# Nanobody design against a putative endonuclease from Bacteroidota

Target, the putative endonuclease: MQKSWVYIITNKNSTVLYTGVTSNLQKRMFEHKSKVNKSFAAKYNCEKLVYLQEFSDVTQAIEYEKKIKAGNRARKEKLVNAQNPDWIDLSKDMILG

Starting nanobody, numbered sequentially along the chain: QVQLQESGGGLVQAGGSLRLSCATSTHLGITWVVAWFRQAPGKEREFVAVLRFVLDQTDYANSVKNRFTISRDNAKNTVYLQMNSLKPEDTAVYYCAARRPGSNRLEPSDFDNWGQGTQVTVSS

Folding the sequences together gives this model.
Amino acid sequence: MQKSWVYIITNKNSTVLYTGVTSNLQKRMFEHKSKVNKSFAAKYNCEKLVYLQEFSDVTQAIEYEKKIKAGNRARKEKLVNAQNPDWIDLSKDMILG
Amino acid sequence: QVQLQESGGGLVQAGGSLRLSCATSTHLGITWVVAWFRQAPGKEREFVAVLRFVLDQTDYANSVKNRFTISRDNAKNTVYLQMNSLKPEDTAVYYCAARRPGSNRLEPSDFDNWGQGTQVTVSS
């Protein structure tokens, strides 16, 4: 089974929140940190991974991403605070390629 | 605040196998990192293996690569160290340790939750 992840990244001051979905989290985090793609996240320096939810079904991941994107900032902050109350960059321990 | 309990140590002949278990007192979420360290008499604790929960990424000390495997069972709140092809130099007290993310360093000082240790003795 191929895994998928819904994630939230933010800038250094945690003022901008960006939600995404990917089947290759390591590559996606590398792309965000290197700003190789011209994206909203790159424009606002979003590279700090603060929330992560794994799915075994890519359709469920996509639907979950849409639900989070449709929500307000308070909803996103609630998800982050429940999993990662110190807002630590979860990608710091990742082996990035 | 997280309690860790190792089990599975013992006496084994060289070439044999053991599986160590590290049970955690609570579920460790995706942000956690669990590692095994070992300490032989008269030596400092040294890194053996690490499991980073965020992607189930693993890494190993060179001396144990291809012989030891770290894994976990989320339903049982347990991390395992499978030790194959054991050598007398693997004799040590084995400790599991846990921390939240911070740096990629794997020094004992980077971990703030420790088990009591389990003795592994490999006879020739």

All structures, and every verdict on whether a change strengthened, weakened or maintained binding, were computed rather than measured.

## The CDR loops and the target's C-terminal segment

N104Y, in the binder's CDR3, was predicted to be harmless but no improvement. The starting nanobody had no reliable placement on the target, whereas in this design Tyr104 lay against target Lys92, Asp93 and Met94 and hydrogen-bonded to the Met94 backbone. These contacts brought no better rank, so the starting nanobody remained the parent sequence.

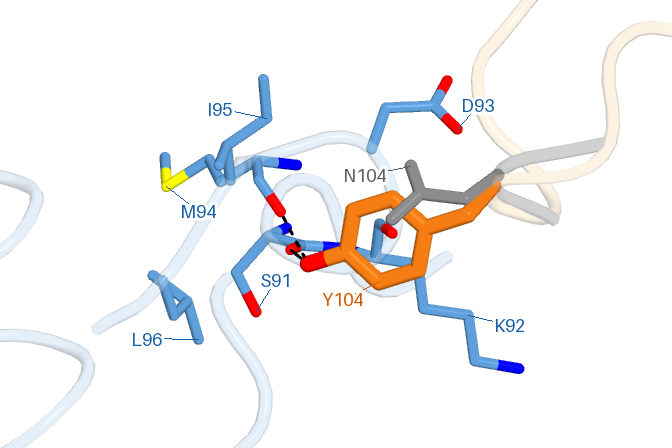
N104Y beside target Lys92, Asp93 and Met94, with the old side chain gray, the new one orange and target residues blue. These views use one predicted model apiece and draw its polar contacts as dashes; a bond that most other predictions lack is treated as absent in the text.

R52T/Q57K/P101F ranked lower and was dropped. It removed one positive charge from CDR2, added another and put an aromatic ring in CDR3. Neither this design nor the parent sequence was placed with confidence, so contacts could not explain the decline.

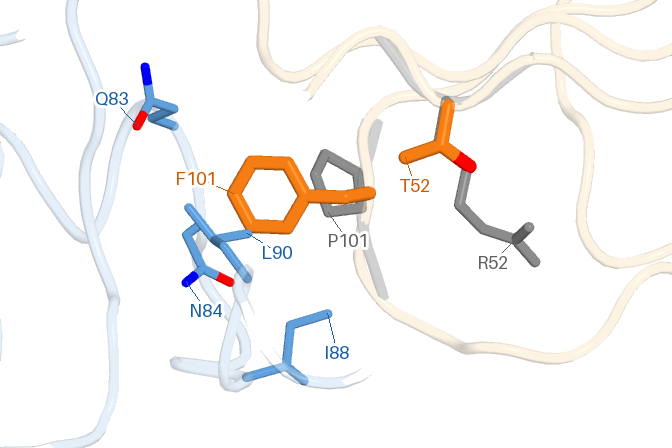
P101F and R52T with target Gln83, Asn84, Ile88 and Leu90, the old binder laid onto the new pose.

G29N, in CDR1, was predicted to be helpful and entered the parent sequence. The binder now took up a defined position, with Asn29 hydrogen-bonded to the backbone of target Gln83. Replacing glycine may have both supplied a polar anchor and restrained the loop.

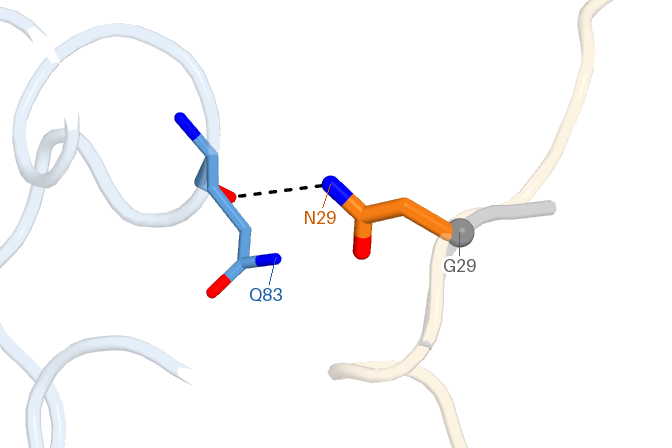
G29N next to target Gln83.

With P101V in CDR3, predicted affinity was higher, and the change was kept. Valine met the same target residues as proline: Ile88, Leu90 and Asp93. Elsewhere, binder Arg52 gained a salt bridge to Asp93. Valine plausibly suited the nonpolar Ile88 and Leu90 surface while freeing the loop from proline's backbone constraint.

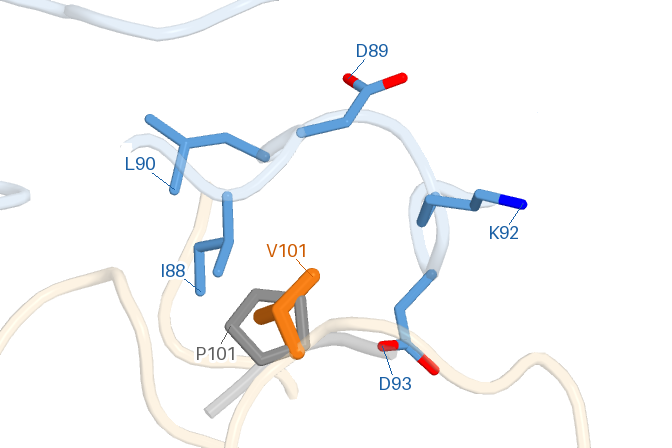
P101V with target Ile88, Leu90 and Asp93.

N29R/I30H/G102I was predicted to be severely damaging and was discarded. In the parent sequence, Asn29 bonded to the target's Gln83 backbone, Ile30 rested on target Leu52, Gln83 and Leu90, and the Gly102 backbone bonded to target Asp93. With all three replaced, the binder had no dependable position. Added bulk or charge may have been responsible, but no single change could be blamed.

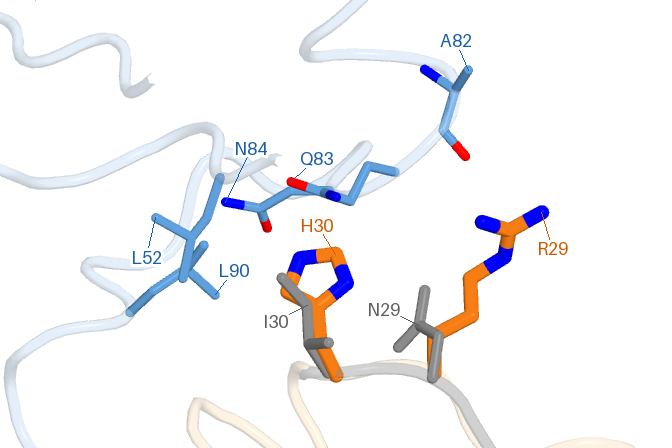
I30H and N29R near target Leu52, Gln83 and Leu90, the variant laid onto the earlier design's pose.

The CDR3 design R99L was expected to be a weaker binder and was not retained. Arg99 had formed a salt bridge with target Asp93, whereas the shorter, uncharged leucine found no lasting partner. Binder Arg52, Gln57 and Val101 also lost contacts. A new salt bridge from binder Arg100 to target Asp86 apparently did not compensate.

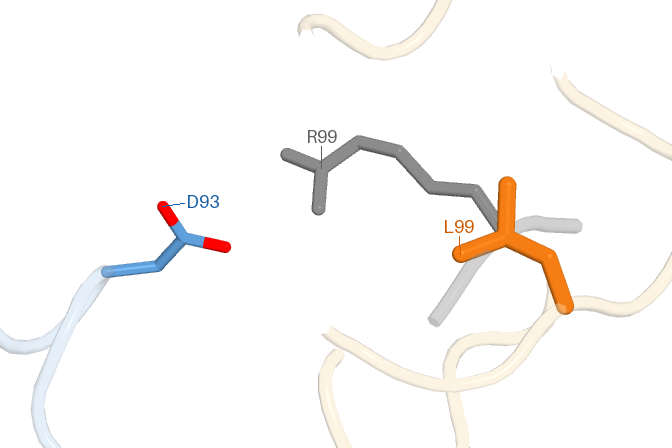
R99L beside target Asp93.

## CDR2 and the neighbouring loops

L55F, in CDR2, ranked far lower and was rejected. Like leucine, phenylalanine sat against target Trp5, Leu25, Gln26 and Met94, and the backbone of binder Ser103 even gained a hydrogen bond to target Asp93. The contacts thus did not account for the loss. The larger, rigid ring may have fitted this mostly hydrophobic patch poorly.

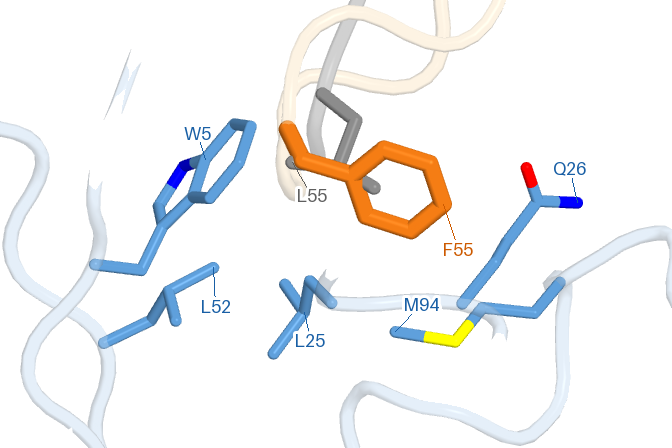
L55F among target Trp5, Leu25, Gln26, Leu52 and Met94.

Predicted affinity was much lower for I30H/T31K/R52N, which was also set aside. Binder Ile30 and Thr31 had together covered target Leu52, Gln83, Asn84, Ile88 and Leu90, while binder Arg52 paired with target Asp93. The new design could not be positioned reliably. More polar side chains over a partly hydrophobic surface and the loss of the arginine were both possible causes.

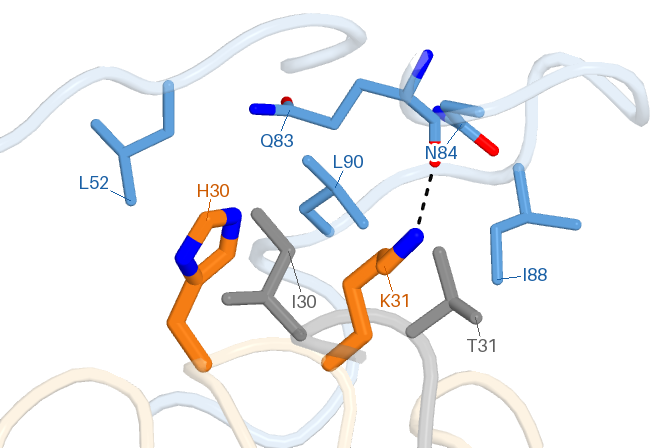
I30H and T31K with target Leu52, Gln83, Asn84, Ile88 and Leu90.

S103Y, in CDR3, was predicted to be tolerated, leaving the parent sequence as it was. Serine and tyrosine each only grazed target Asp93, so the ring added little. Binder Arg52 lost its salt bridge to Asp93, suggesting that this pairing was not indispensable.

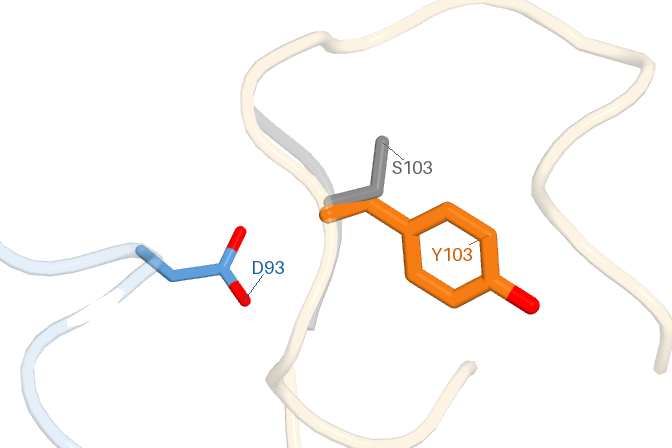
S103Y near target Asp93.

L55G was predicted to be very harmful and was not kept. Where leucine had nestled against target Trp5, Leu25, Gln26 and Met94, glycine merely brushed target Leu25 and Leu52. Binder Asp56 also came near the like-charged target Glu54, and binder Arg52 and Gln57 lost contacts. Taken with L55F, this suggested that the patch needed a hydrophobic side chain of about leucine's size and shape.

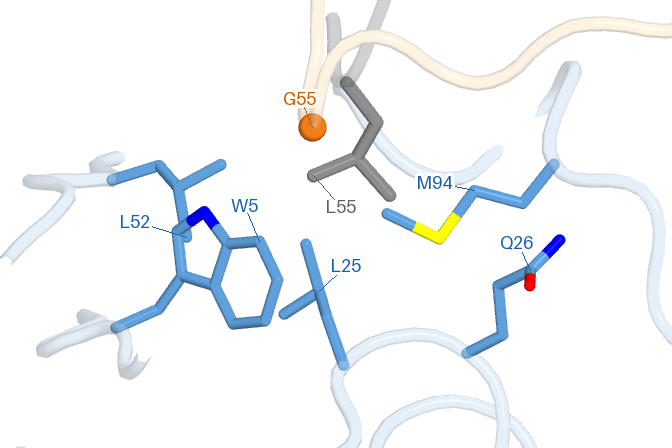
L55G facing target Trp5, Leu25, Gln26, Leu52 and Met94.

V33P, in CDR1, ranked far lower and was discarded. Val33 had scarcely reached target Asp93, yet the proline design had no well-defined binding mode. So slight a contact did not explain the result. Proline, which restricts the backbone and lacks an amide hydrogen, may have distorted the base of the loop.

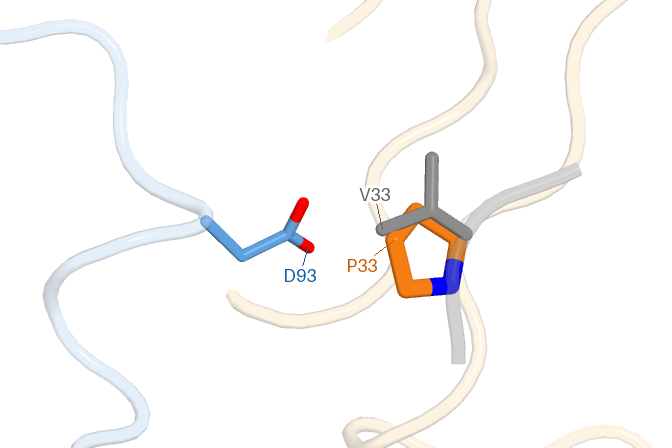
V33P with target Asp93.

## Loop positions around target Gln83 and Asp93

I30V/G102S/D112P was predicted to be advantageous and became the parent sequence. In CDR1, the smaller Val30 kept target Gln83 but gave up target Leu52 and Leu90. In CDR3, Ser102 preserved the backbone hydrogen bond to target Asp93, and position 112 had no persistent contact before or after. Binder Arg100 gained a salt bridge to target Asp86, perhaps through a reshaped CDR3, but the benefit could not be assigned to any one change.

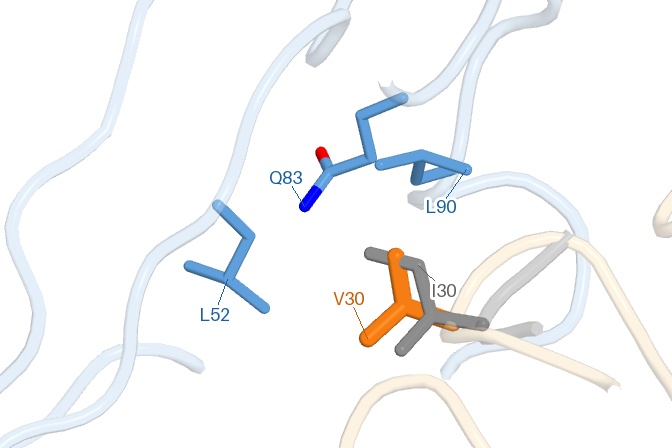
I30V with target Leu52, Gln83 and Leu90.

N104T left predicted affinity about the same and was not adopted. Threonine, another small polar residue, leaned on target Asp93 as asparagine had. An added hydrogen bond from the binder's Ser103 backbone to Asp93 brought no evident benefit.

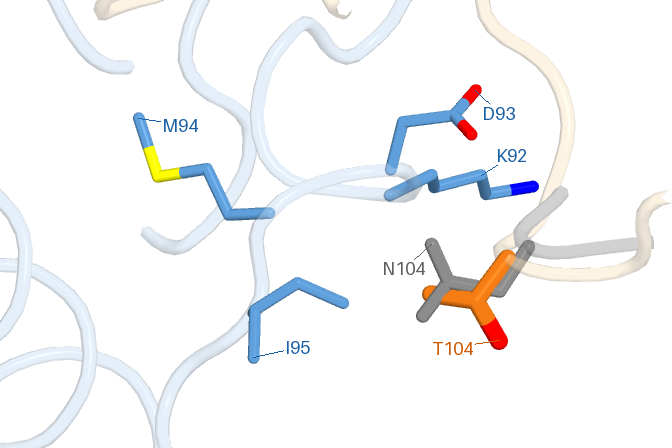
N104T alongside target Lys92, Asp93, Met94 and Ile95.

V54T/Q57N/S103G ranked higher, and all three changes were carried forward. In CDR2, Thr54 skimmed target Leu52, Leu90 and Met94 just as valine had. Gln57 had lain against target Ile95 and bonded to its backbone, whereas the shorter Asn57 only brushed target Gln26. In CDR3, a marginal Ser103 contact gave way to a Gly103 backbone hydrogen bond with target Asp93, although binder Arg52 lost its bond to that residue's backbone. Glycine's flexibility may have helped, but its contribution was not isolated.

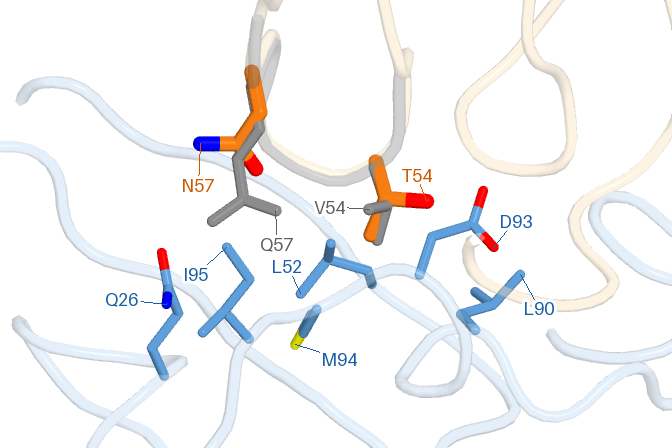
Q57N and V54T with target Gln26, Leu52, Leu90, Met94 and Ile95.

T31R, in CDR1, was predicted to be harmless, and the parent sequence stood. Arginine kept threonine's contacts with target Asn84 and Leu90, reached Pro85 and Ile88 as well, and hydrogen-bonded to the Gln83 backbone. Binder Val30 gained contacts, while binder Val101 traded target Ile88 for Lys92. The cost of ordering a long, charged side chain may have offset the wider contact.

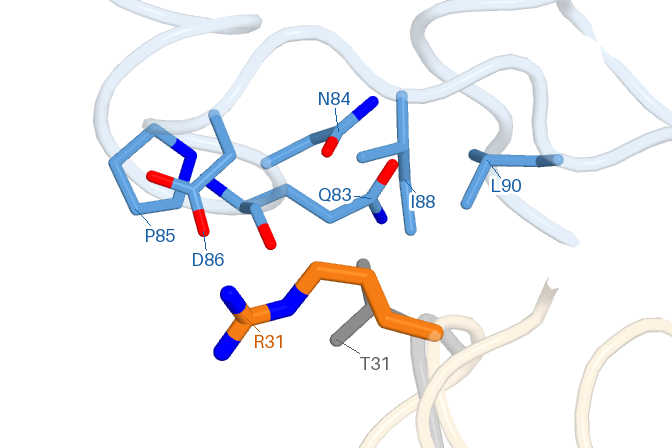
T31R with target Gln83, Asn84, Pro85, Ile88 and Leu90.

## The CDR2 side of the interface

L55G/N104T/R105L was expected to be a much weaker binder and was rejected. Gly55 again gave up leucine's close fit, making only glancing contact with target Trp5, Leu25 and Leu52. In CDR3, position 104 stayed marginal and position 105 had no stable partner either way. Binder Arg52 lost its salt bridge, while binder Asp56 gained one with target Lys3. Since L55G alone had ranked far lower and N104T alone had been neutral, losing leucine was the likeliest cause, though R105L was never tested separately.

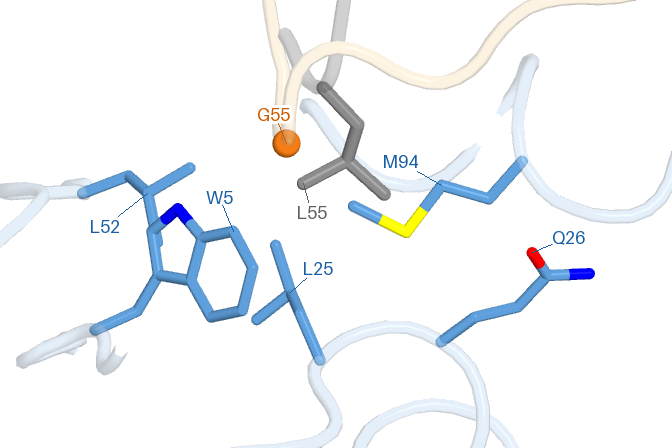
L55G opposite target Trp5, Leu25, Gln26, Leu52 and Met94.

R52E was predicted to be highly damaging and was not retained. Glutamate still lay against target Asp93, but two negative charges now met in place of a salt bridge. The binder shifted, and its Val101 lost target Ile88. Because S103Y had shed the same salt bridge without penalty, repulsion probably mattered more than the missing pair.

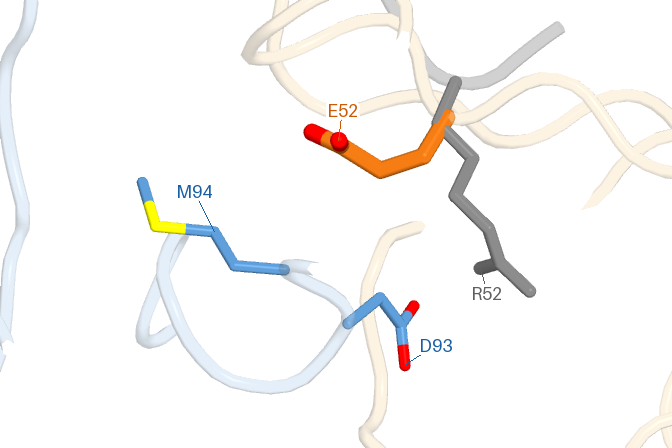
R52E beside target Asp93 and Met94.

The reversion N57Q ranked about level with the parent sequence, which kept Asn57. Glutamine exchanged a faint contact with target Gln26 for renewed packing and a backbone hydrogen bond at target Ile95. Those interactions therefore seemed to count for little, and Q57N was unlikely to have driven the earlier gain.

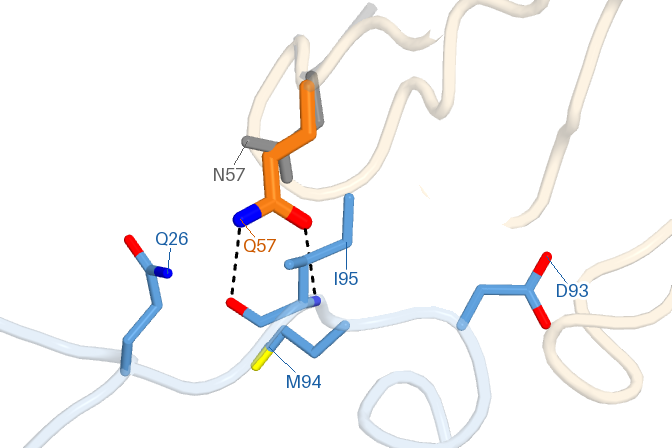
N57Q with target Gln26, Asp93, Met94 and Ile95.

## The complete interface

The best design combined G29N/I30V/V54T/Q57N/P101V/G102S/S103G/D112P. It ranked far higher than the starting nanobody, and its interface was predicted with confidence.

Best sequence: QVQLQESGGGLVQAGGSLRLSCATSTHLNVTWVVAWFRQAPGKEREFVAVLRFTLDNTDYANSVKNRFTISRDNAKNTVYLQMNSLKPEDTAVYYCAARRVSGNRLEPSDFPNWGQGTQVTVSS

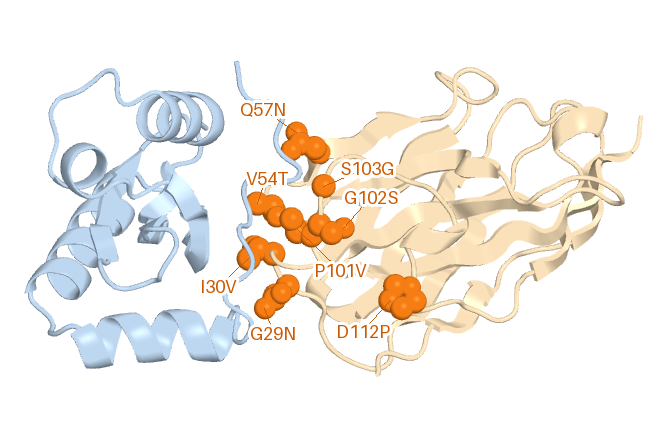
The whole final complex, with the target pale blue, the binder pale orange and side chains that differ from the start as orange spheres.

The predictions favored a binder that engaged three parts of the target. At the patch formed by target Trp5, Leu25, Gln26 and Met94, they favored leucine at binder position 55. Around target Asp93, they favored positive charge from binder Arg52 and Arg99, with a hydrogen bond from the CDR3 backbone at Gly103. Along target Gln83 to Leu90, they favored a hydrogen-bonding asparagine at binder position 29 and a compact, hydrophobic valine at 101, accompanied by packing from binder Val30, Thr31 and Arg100.

Binder positions 31, 57, 103 and 104 accepted other side chains, and extra contacts there did not by themselves raise predicted affinity. The changes to avoid, by these predictions, were phenylalanine or glycine at 55, negative charge at 52, a nonpolar replacement for Arg99 and proline at 33. Both combinations containing histidine at 30 also ranked far lower, although its own effect was not separated.